# A minibinder for a polar loop and an aromatic flank of an FMN reductase-like protein

The site on this NADPH-dependent FMN reductase-like domain-containing protein posed a problem of mixed chemistry. A loop rich in serine and threonine offered hydroxyl and backbone groups, while nonpolar, aromatic and acidic side chains lay nearby. A binder covering such a surface has to bury the nonpolar parts while replacing the hydrogen bonds that the polar parts would otherwise make with water.

Target sequence: MANILATAGSNSSTSINFELVRYTVSLIEGHQVETRDLSKEDFPMYSKDLEDAHGIPPGIEGLHKRLREADGLVLSVNEHNGNPSAFTKNLLDWLSRKDRKFLEGLPILLLSASGGKRGAQSSREVVAKMITRFGAEVAAQWSLPSYYDNFDPEKGITDPELLEDHGRALDTFLAKL

Starting minibinder, 64 residues: SLEMTEKDRKKLEAVKEEIAAVLKNGLSSKAYEAVIAKLEAKGLLEDSEDSADVFYRLYLLAKQ

Backbone model:
Amino acid sequence: MANILATAGSNSSTSINFELVRYTVSLIEGHQVETRDLSKEDFPMYSKDLEDAHGIPPGIEGLHKRLREADGLVLSVNEHNGNPSAFTKNLLDWLSRKDRKFLEGLPILLLSASGGKRGAQSSREVVAKMITRFGAEVAAQWSLPSYYDNFDPEKGITDPELLEDHGRALDTFLAKL
Amino acid sequence: SLEMTEKDRKKLEAVKEEIAAVLKNGLSSKAYEAVIAKLEAKGLLEDSEDSADVFYRLYLLAKQ
């Protein structure tokens, strides 16, 4: 029985990456999973001036605490211009100011989804490299291409081969807990 | 439930027929591309917005 934190690297209230997280969590049995919707959280844009004046935002402090208590993380990220969104980058920047190794010892299932054929793979790869600096173990990673052809909000992943590949990534992650 | 913003209303009005077809026929990449192309042509898709998330949001607003 492990404690898993699950979230999307998006502040959108209608995030397809959060839908993929919810689906992924629905397949996990025998663990405690906290699914956190970051669309309800407000993290100001990082700046040295803001940190010097006001310190670490309470929302960042709270998220840091949950990350340190977790035994595993499920994270799905979107993509802007081949990179993670400004929201995701900002979140990682703030957390790194709080704790340089905020992901130390934490197995991560790293996902992405987009409407395009690459499924935000480039952003996922950037994040995978970036988070190893913060101590993360990327236990498995996977991307959902062409979200609107391959995912149904009620049924989940509808393509048999994609369903199987997602399941293998999830199983690999769960084996590390 | 989602709260509709003024930006949402402008987008929904601009793609009214396309969203009606989505409600009838379901989500698809073809519908996604059609809606996004029309929003782009009308200047209603901001650079900071994820087009896949925008499409999903308009679908949810229209469906509720």

All structures and binding outcomes described here were computed, and none was measured. Each variant was made from the current lead, meaning the best design up to that point, and was compared with it.

## Helix 3 and its neighbours

In the starting model, the binder's third helix lay against target residues S12 to I16 and also reached the target's Y148.

The first variant combined D to I at position 53 with R to M at position 57, and it was predicted to bind worse. The binder's D53 had rested against target S12, T14 and S15, hydrogen bonding to the backbone of I16, while its R57 bonded to target S13. Nonpolar side chains cannot supply those bonds, which may explain why no reliable binding pose emerged.

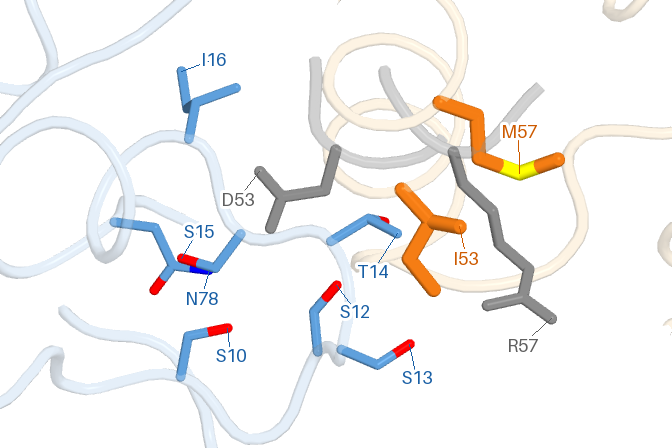
D to I at position 53 and R to M at position 57, laid onto the earlier design's pose near target S12 to I16, with old side chains gray, new ones orange and target residues blue. Each close-up shows one of several predicted models, with close polar atoms joined by dashes; a bond that most other predictions lack is treated as absent in the text.

Pairing D to Y at position 50 with Y to W at position 56 also underperformed in silico. In the lead, the binder's loop residue D50 hydrogen bonded to target N78, and its Y56 lay against target T14, I16, E19 and P153. Both mutations added bulk, so crowding was plausible, but the variant's placement was too uncertain to show it.

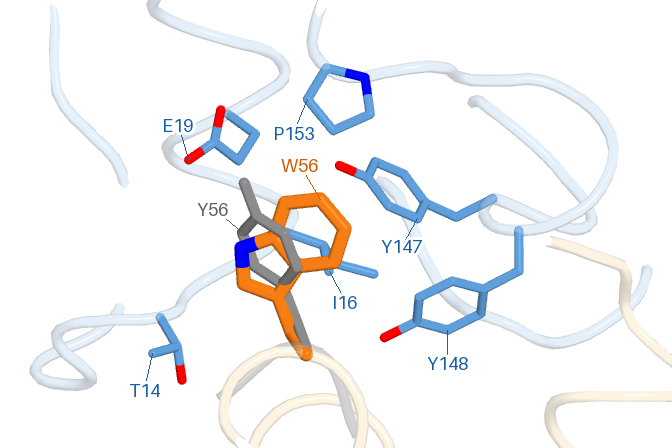
Y to W at position 56, beside target T14, I16, E19, Y148 and P153.

S to D at position 48, together with D to E at position 53, was disfavored by the calculation. The binder's S48 had only grazed target H80, whereas its D53 was closely engaged with the polar loop. Glutamate keeps the charge but carries it one methylene further out, perhaps spoiling that fit. No dependable pose was available to check this.

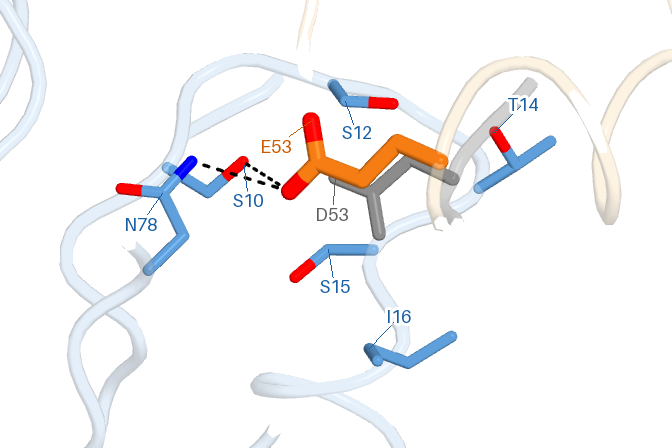
D to E at position 53, with target S12, T14, S15 and I16.

A variant carrying A to V at position 52 and K to H at position 63 scored below the lead and had no well-defined pose. The binder's K63 had made no lasting target contact, but its A52 sat against target I16 and bonded through its backbone to Y148. A branched valine may have obstructed so close an approach.

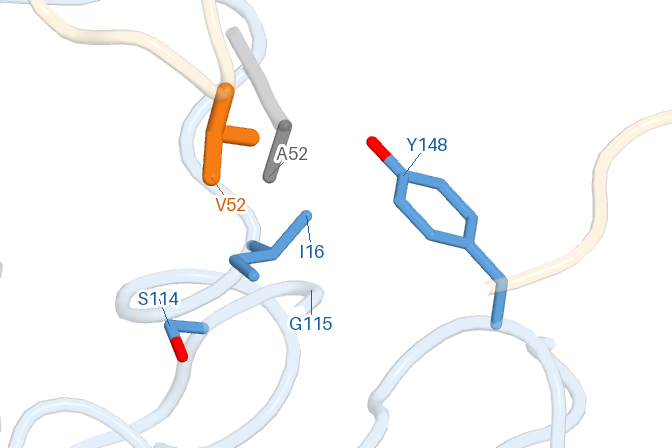
A to V at position 52, near target I16, G115 and Y148.

E to Q at position 49 with Y to M at position 56 gave a poorer predicted binder. One mutation neutralized a binder loop residue that only brushed target H80, and the other replaced the ring lying over target T14 and I16 with a flexible chain. The complex could not be modelled reliably, leaving the cause unresolved.

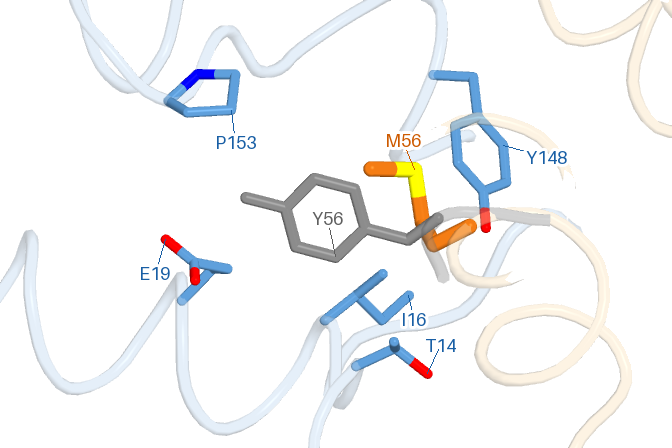
Y to M at position 56, facing target T14, I16, E19 and P153.

The calculation likewise disfavored S to I at position 29 combined with Y to I at position 56, and found no convincing pose. The binder's S29, in helix 2, had hydrogen bonded to target D149 through both side chain and backbone. Isoleucine removed that hydroxyl, and at position 56 its branching close to the backbone may have suited the helix poorly.

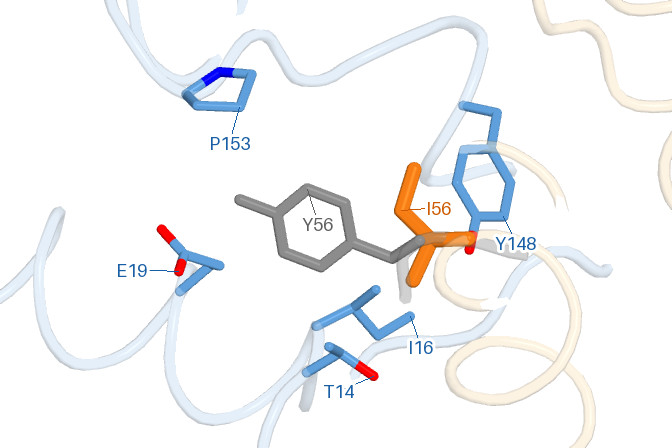
Y to I at position 56, alongside target T14, I16, E19 and Y148.

S to N at position 28 with Y to F at position 56 was predicted to bind better, and this variant became the current lead. Binder N28 skimmed target Y148 and D149, much as serine had. Binder F56 kept the contacts with target T14, I16 and E19 and its backbone bond to Y148, but no longer reached P153. The tyrosine hydroxyl therefore appeared dispensable, although the contacts did not explain the gain or assign it to either mutation.

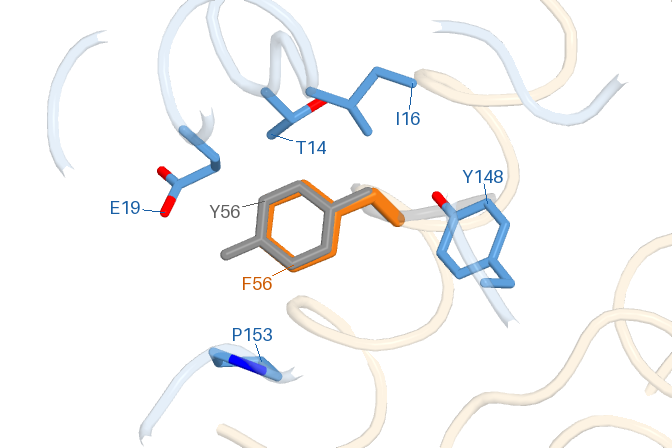
Y to F at position 56, among target T14, I16, E19, Y148 and P153.

## The contacts with target D149 and the polar loop

Against this lead, S to R at position 29 plus R to M at position 57 was predicted to bind far worse, with no trustworthy pose. The pair removed the binder side chains that had bonded to target D149 and S13. Arginine might seem a natural partner for aspartate, but it may have been too long for a space that serine already spanned.

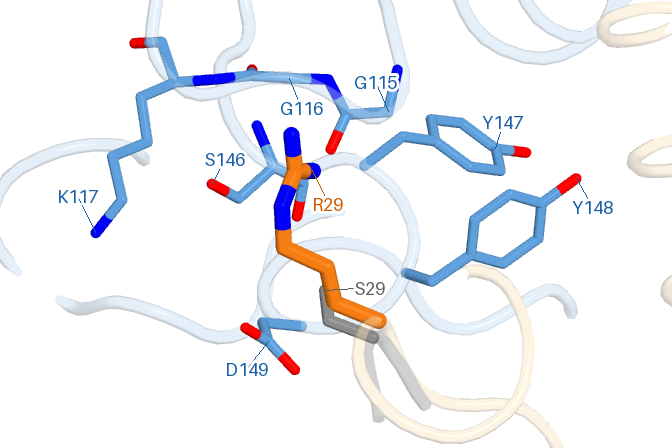
S to R at position 29, laid onto the earlier design's pose near target S146, Y148 and D149.

A to D at position 52 with D to E at position 53 scored far below the lead, and the binder could not be placed with confidence. In the lead, binder D53 hydrogen bonded to target S12 as well as T14 and I16. Lengthening it probably disturbed this network, while the new aspartate would have brought a second negative charge beside the target's nonpolar I16.

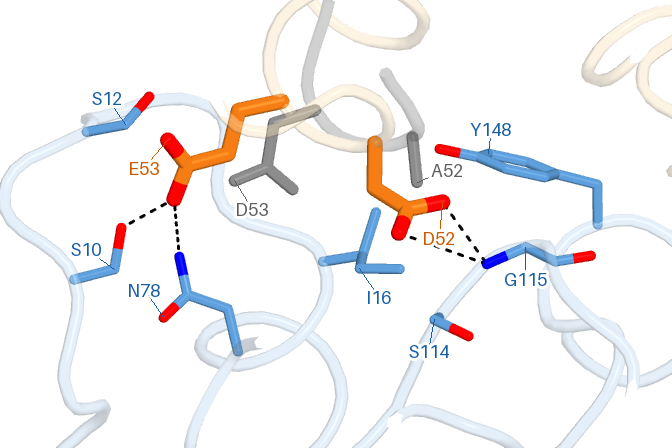
A to D at position 52 and D to E at position 53, with target S12, I16, N78 and Y148.

The single mutation D to S at position 53 made a far poorer predicted binder, again without a settled pose. Here the loss could be assigned to one position. Serine is polar, but it is shorter than aspartate and uncharged. Together with the isoleucine and glutamate variants, this suggested that the target loop preferred a carboxylate held at the reach of aspartate.

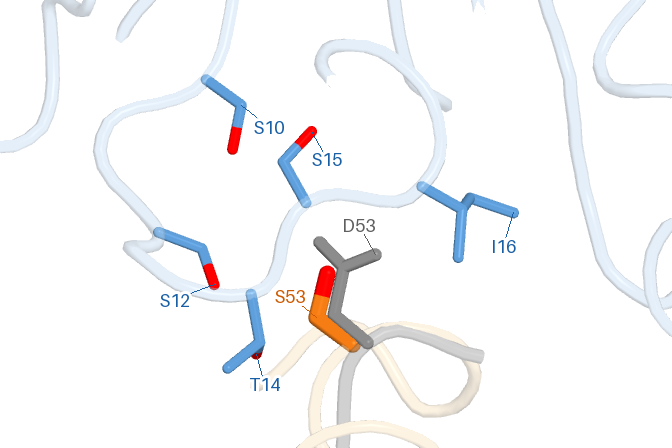
D to S at position 53, next to target S10, S12, T14, S15 and I16.

F to K at position 56 with L to S at position 60 was strongly disfavored by the calculation. Both original binder residues had covered target T14, and F56 also met target I16 and E19. Although lysine could in principle pair with E19, no credible pose supported that idea, and the loss of nonpolar cover was a likely cost.

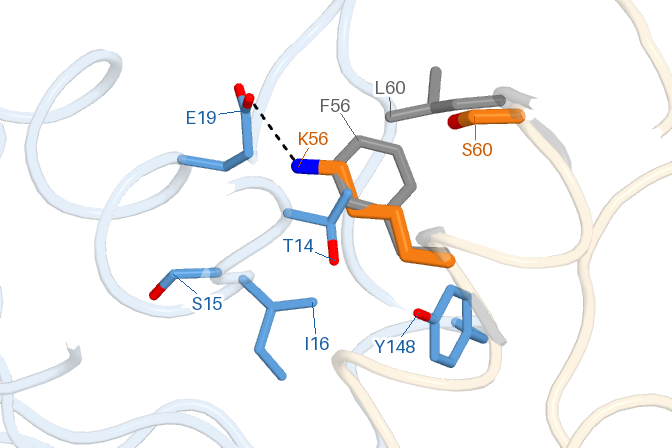
F to K at position 56 and L to S at position 60, near target T14, I16 and E19.

## The binder loops and the flank around target Y148

Combining L to P at position 27 with F to H at position 56 underperformed by a wide margin in silico and left the binding geometry uncertain. The binder's loop residue L27 had leaned on target Y148. Proline could have distorted that loop, and histidine would have offered a more polar ring to target I16. Either or both might have been responsible.

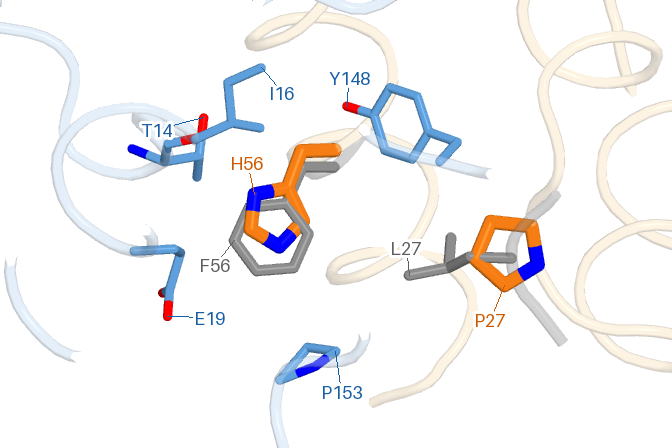
L to P at position 27 and F to H at position 56, with target T14, I16, Y148 and P153.

L to Y at position 27, made alone, was predicted to bind far better and was carried forward. Binder Y27 kept the contact with target Y148, extended to P153 and formed a hydrogen bond to the backbone of F151. Elsewhere, binder D50 regained its bond to target N78. Tyrosine probably suited this flank because its ring could lie against aromatic and proline surfaces while its hydroxyl reached a backbone group.

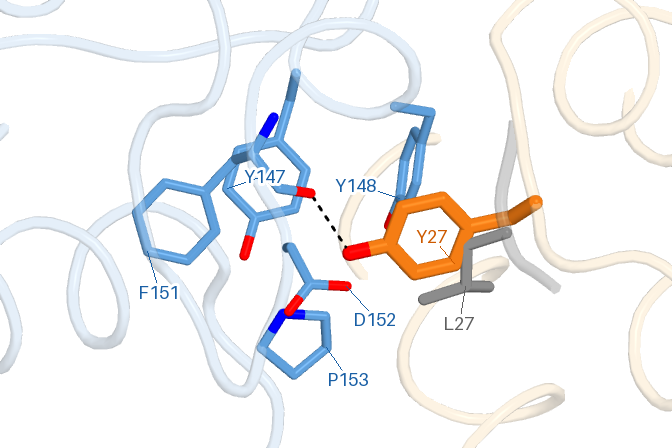
L to Y at position 27, beside target Y148, F151 and P153.

E to K at position 3 with K to M at position 11 scored above that design and replaced it as the current lead. Neither binder position, in the N-terminal loop and helix 1 respectively, made steady contact with the target before or after. Elsewhere, binder E49 and D50 settled against target H80, and D50 switched its hydrogen bond from N78 to H80. The benefit was presumably indirect, and the contacts did not reveal how it arose.

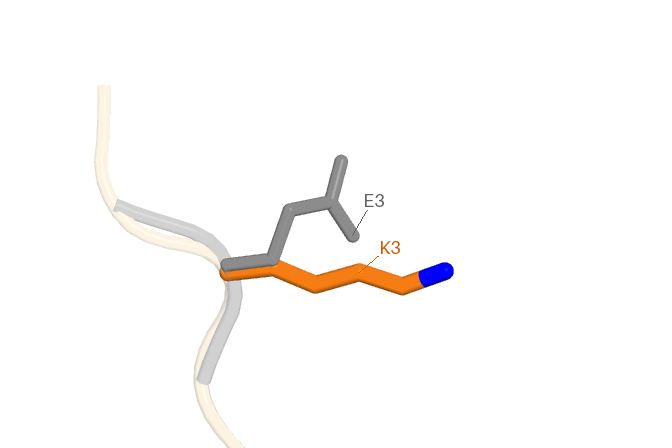
E to K at position 3, with no target residue close enough to be drawn.

E to K at position 49 with F to L at position 56 was favored by the calculation, and both mutations were kept. Binder K49 stayed against target H80 but lacked the glutamate's bond to the backbone of N81. Binder L56 retained target T14 and I16 and its backbone bond to Y148 while giving up E19, and binder L60 lost contact with T14. These losses did not explain the improvement, but the result indicated that position 56 needed no aromatic ring.

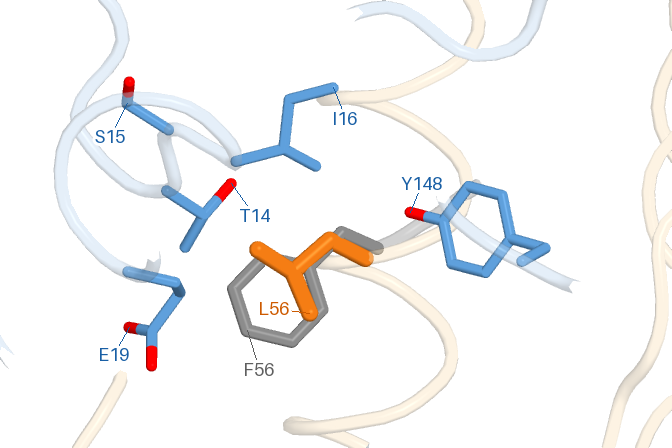
F to L at position 56, facing target T14, I16, E19 and Y148.

Y to L at position 27 with L to M at position 56 scored far below the current lead. Binder L27 still touched target Y148 but lost P153 and the bond to F151, while binder M56 left target I16 for Y147 and Y148. The binder's R57 also lost its bond to S13, and new contacts from binder Y32 to G115 and D50 to N78 did not compensate. The earlier isolated result at position 27 made the missing tyrosine a likely cause, though methionine may have contributed.

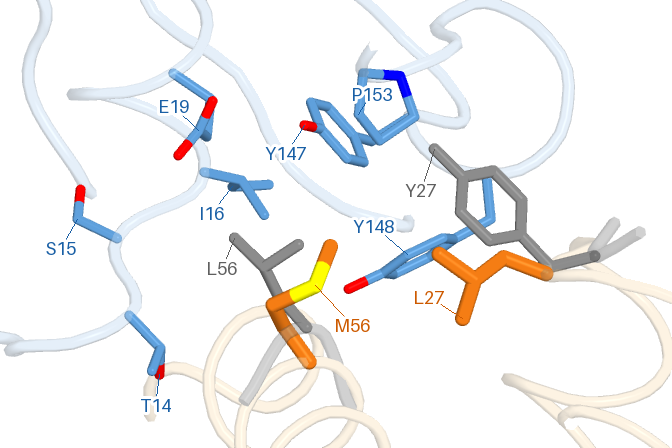
Y to L at position 27 and L to M at position 56, with target T14, I16, Y147, Y148 and P153.

## The interface as a whole

The best design carried E to K at position 3, K to M at 11, L to Y at 27, S to N at 28, E to K at 49 and Y to L at 56, the last by way of phenylalanine. Its interface was modelled with confidence, and it was predicted to bind far better than the starting design.

Final sequence: SLKMTEKDRKMLEAVKEEIAAVLKNGYNSKAYEAVIAKLEAKGLLEDSKDSADVFLRLYLLAKQ

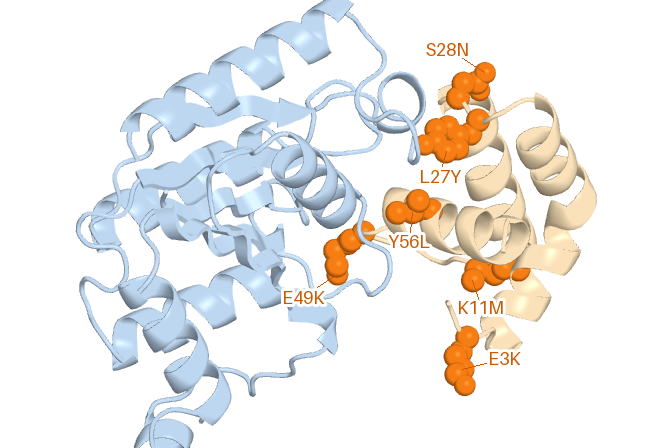
The whole final complex, with the target pale blue, the binder pale orange and the side chains that differ from the start as orange spheres.

The predictions most clearly favored two binder residues, each tested alone: an aspartate at position 53 to engage the target's polar loop, and a tyrosine at position 27 to span target Y148 and P153 and bond to the F151 backbone. Paired mutations gave more tentative support to a small alanine at 52 against target I16, a serine at 29 for D149, an arginine at 57 for S13, and leucine or phenylalanine at 56 over T14 and I16. Binder Y32 and F55 against target Y148, L2 against T14, and K49 and D50 against H80 completed the modelled interface.

The predictions argued against shortening or lengthening binder D53, enlarging A52, replacing S29 or R57, or giving up Y27. Variants with tryptophan, methionine, isoleucine, lysine or histidine at position 56 were also disfavored, though always alongside a second mutation. Overall, the calculation favored polar groups with just the reach needed for the target's hydroxyls and backbone, bordered by nonpolar side chains of a fitting shape.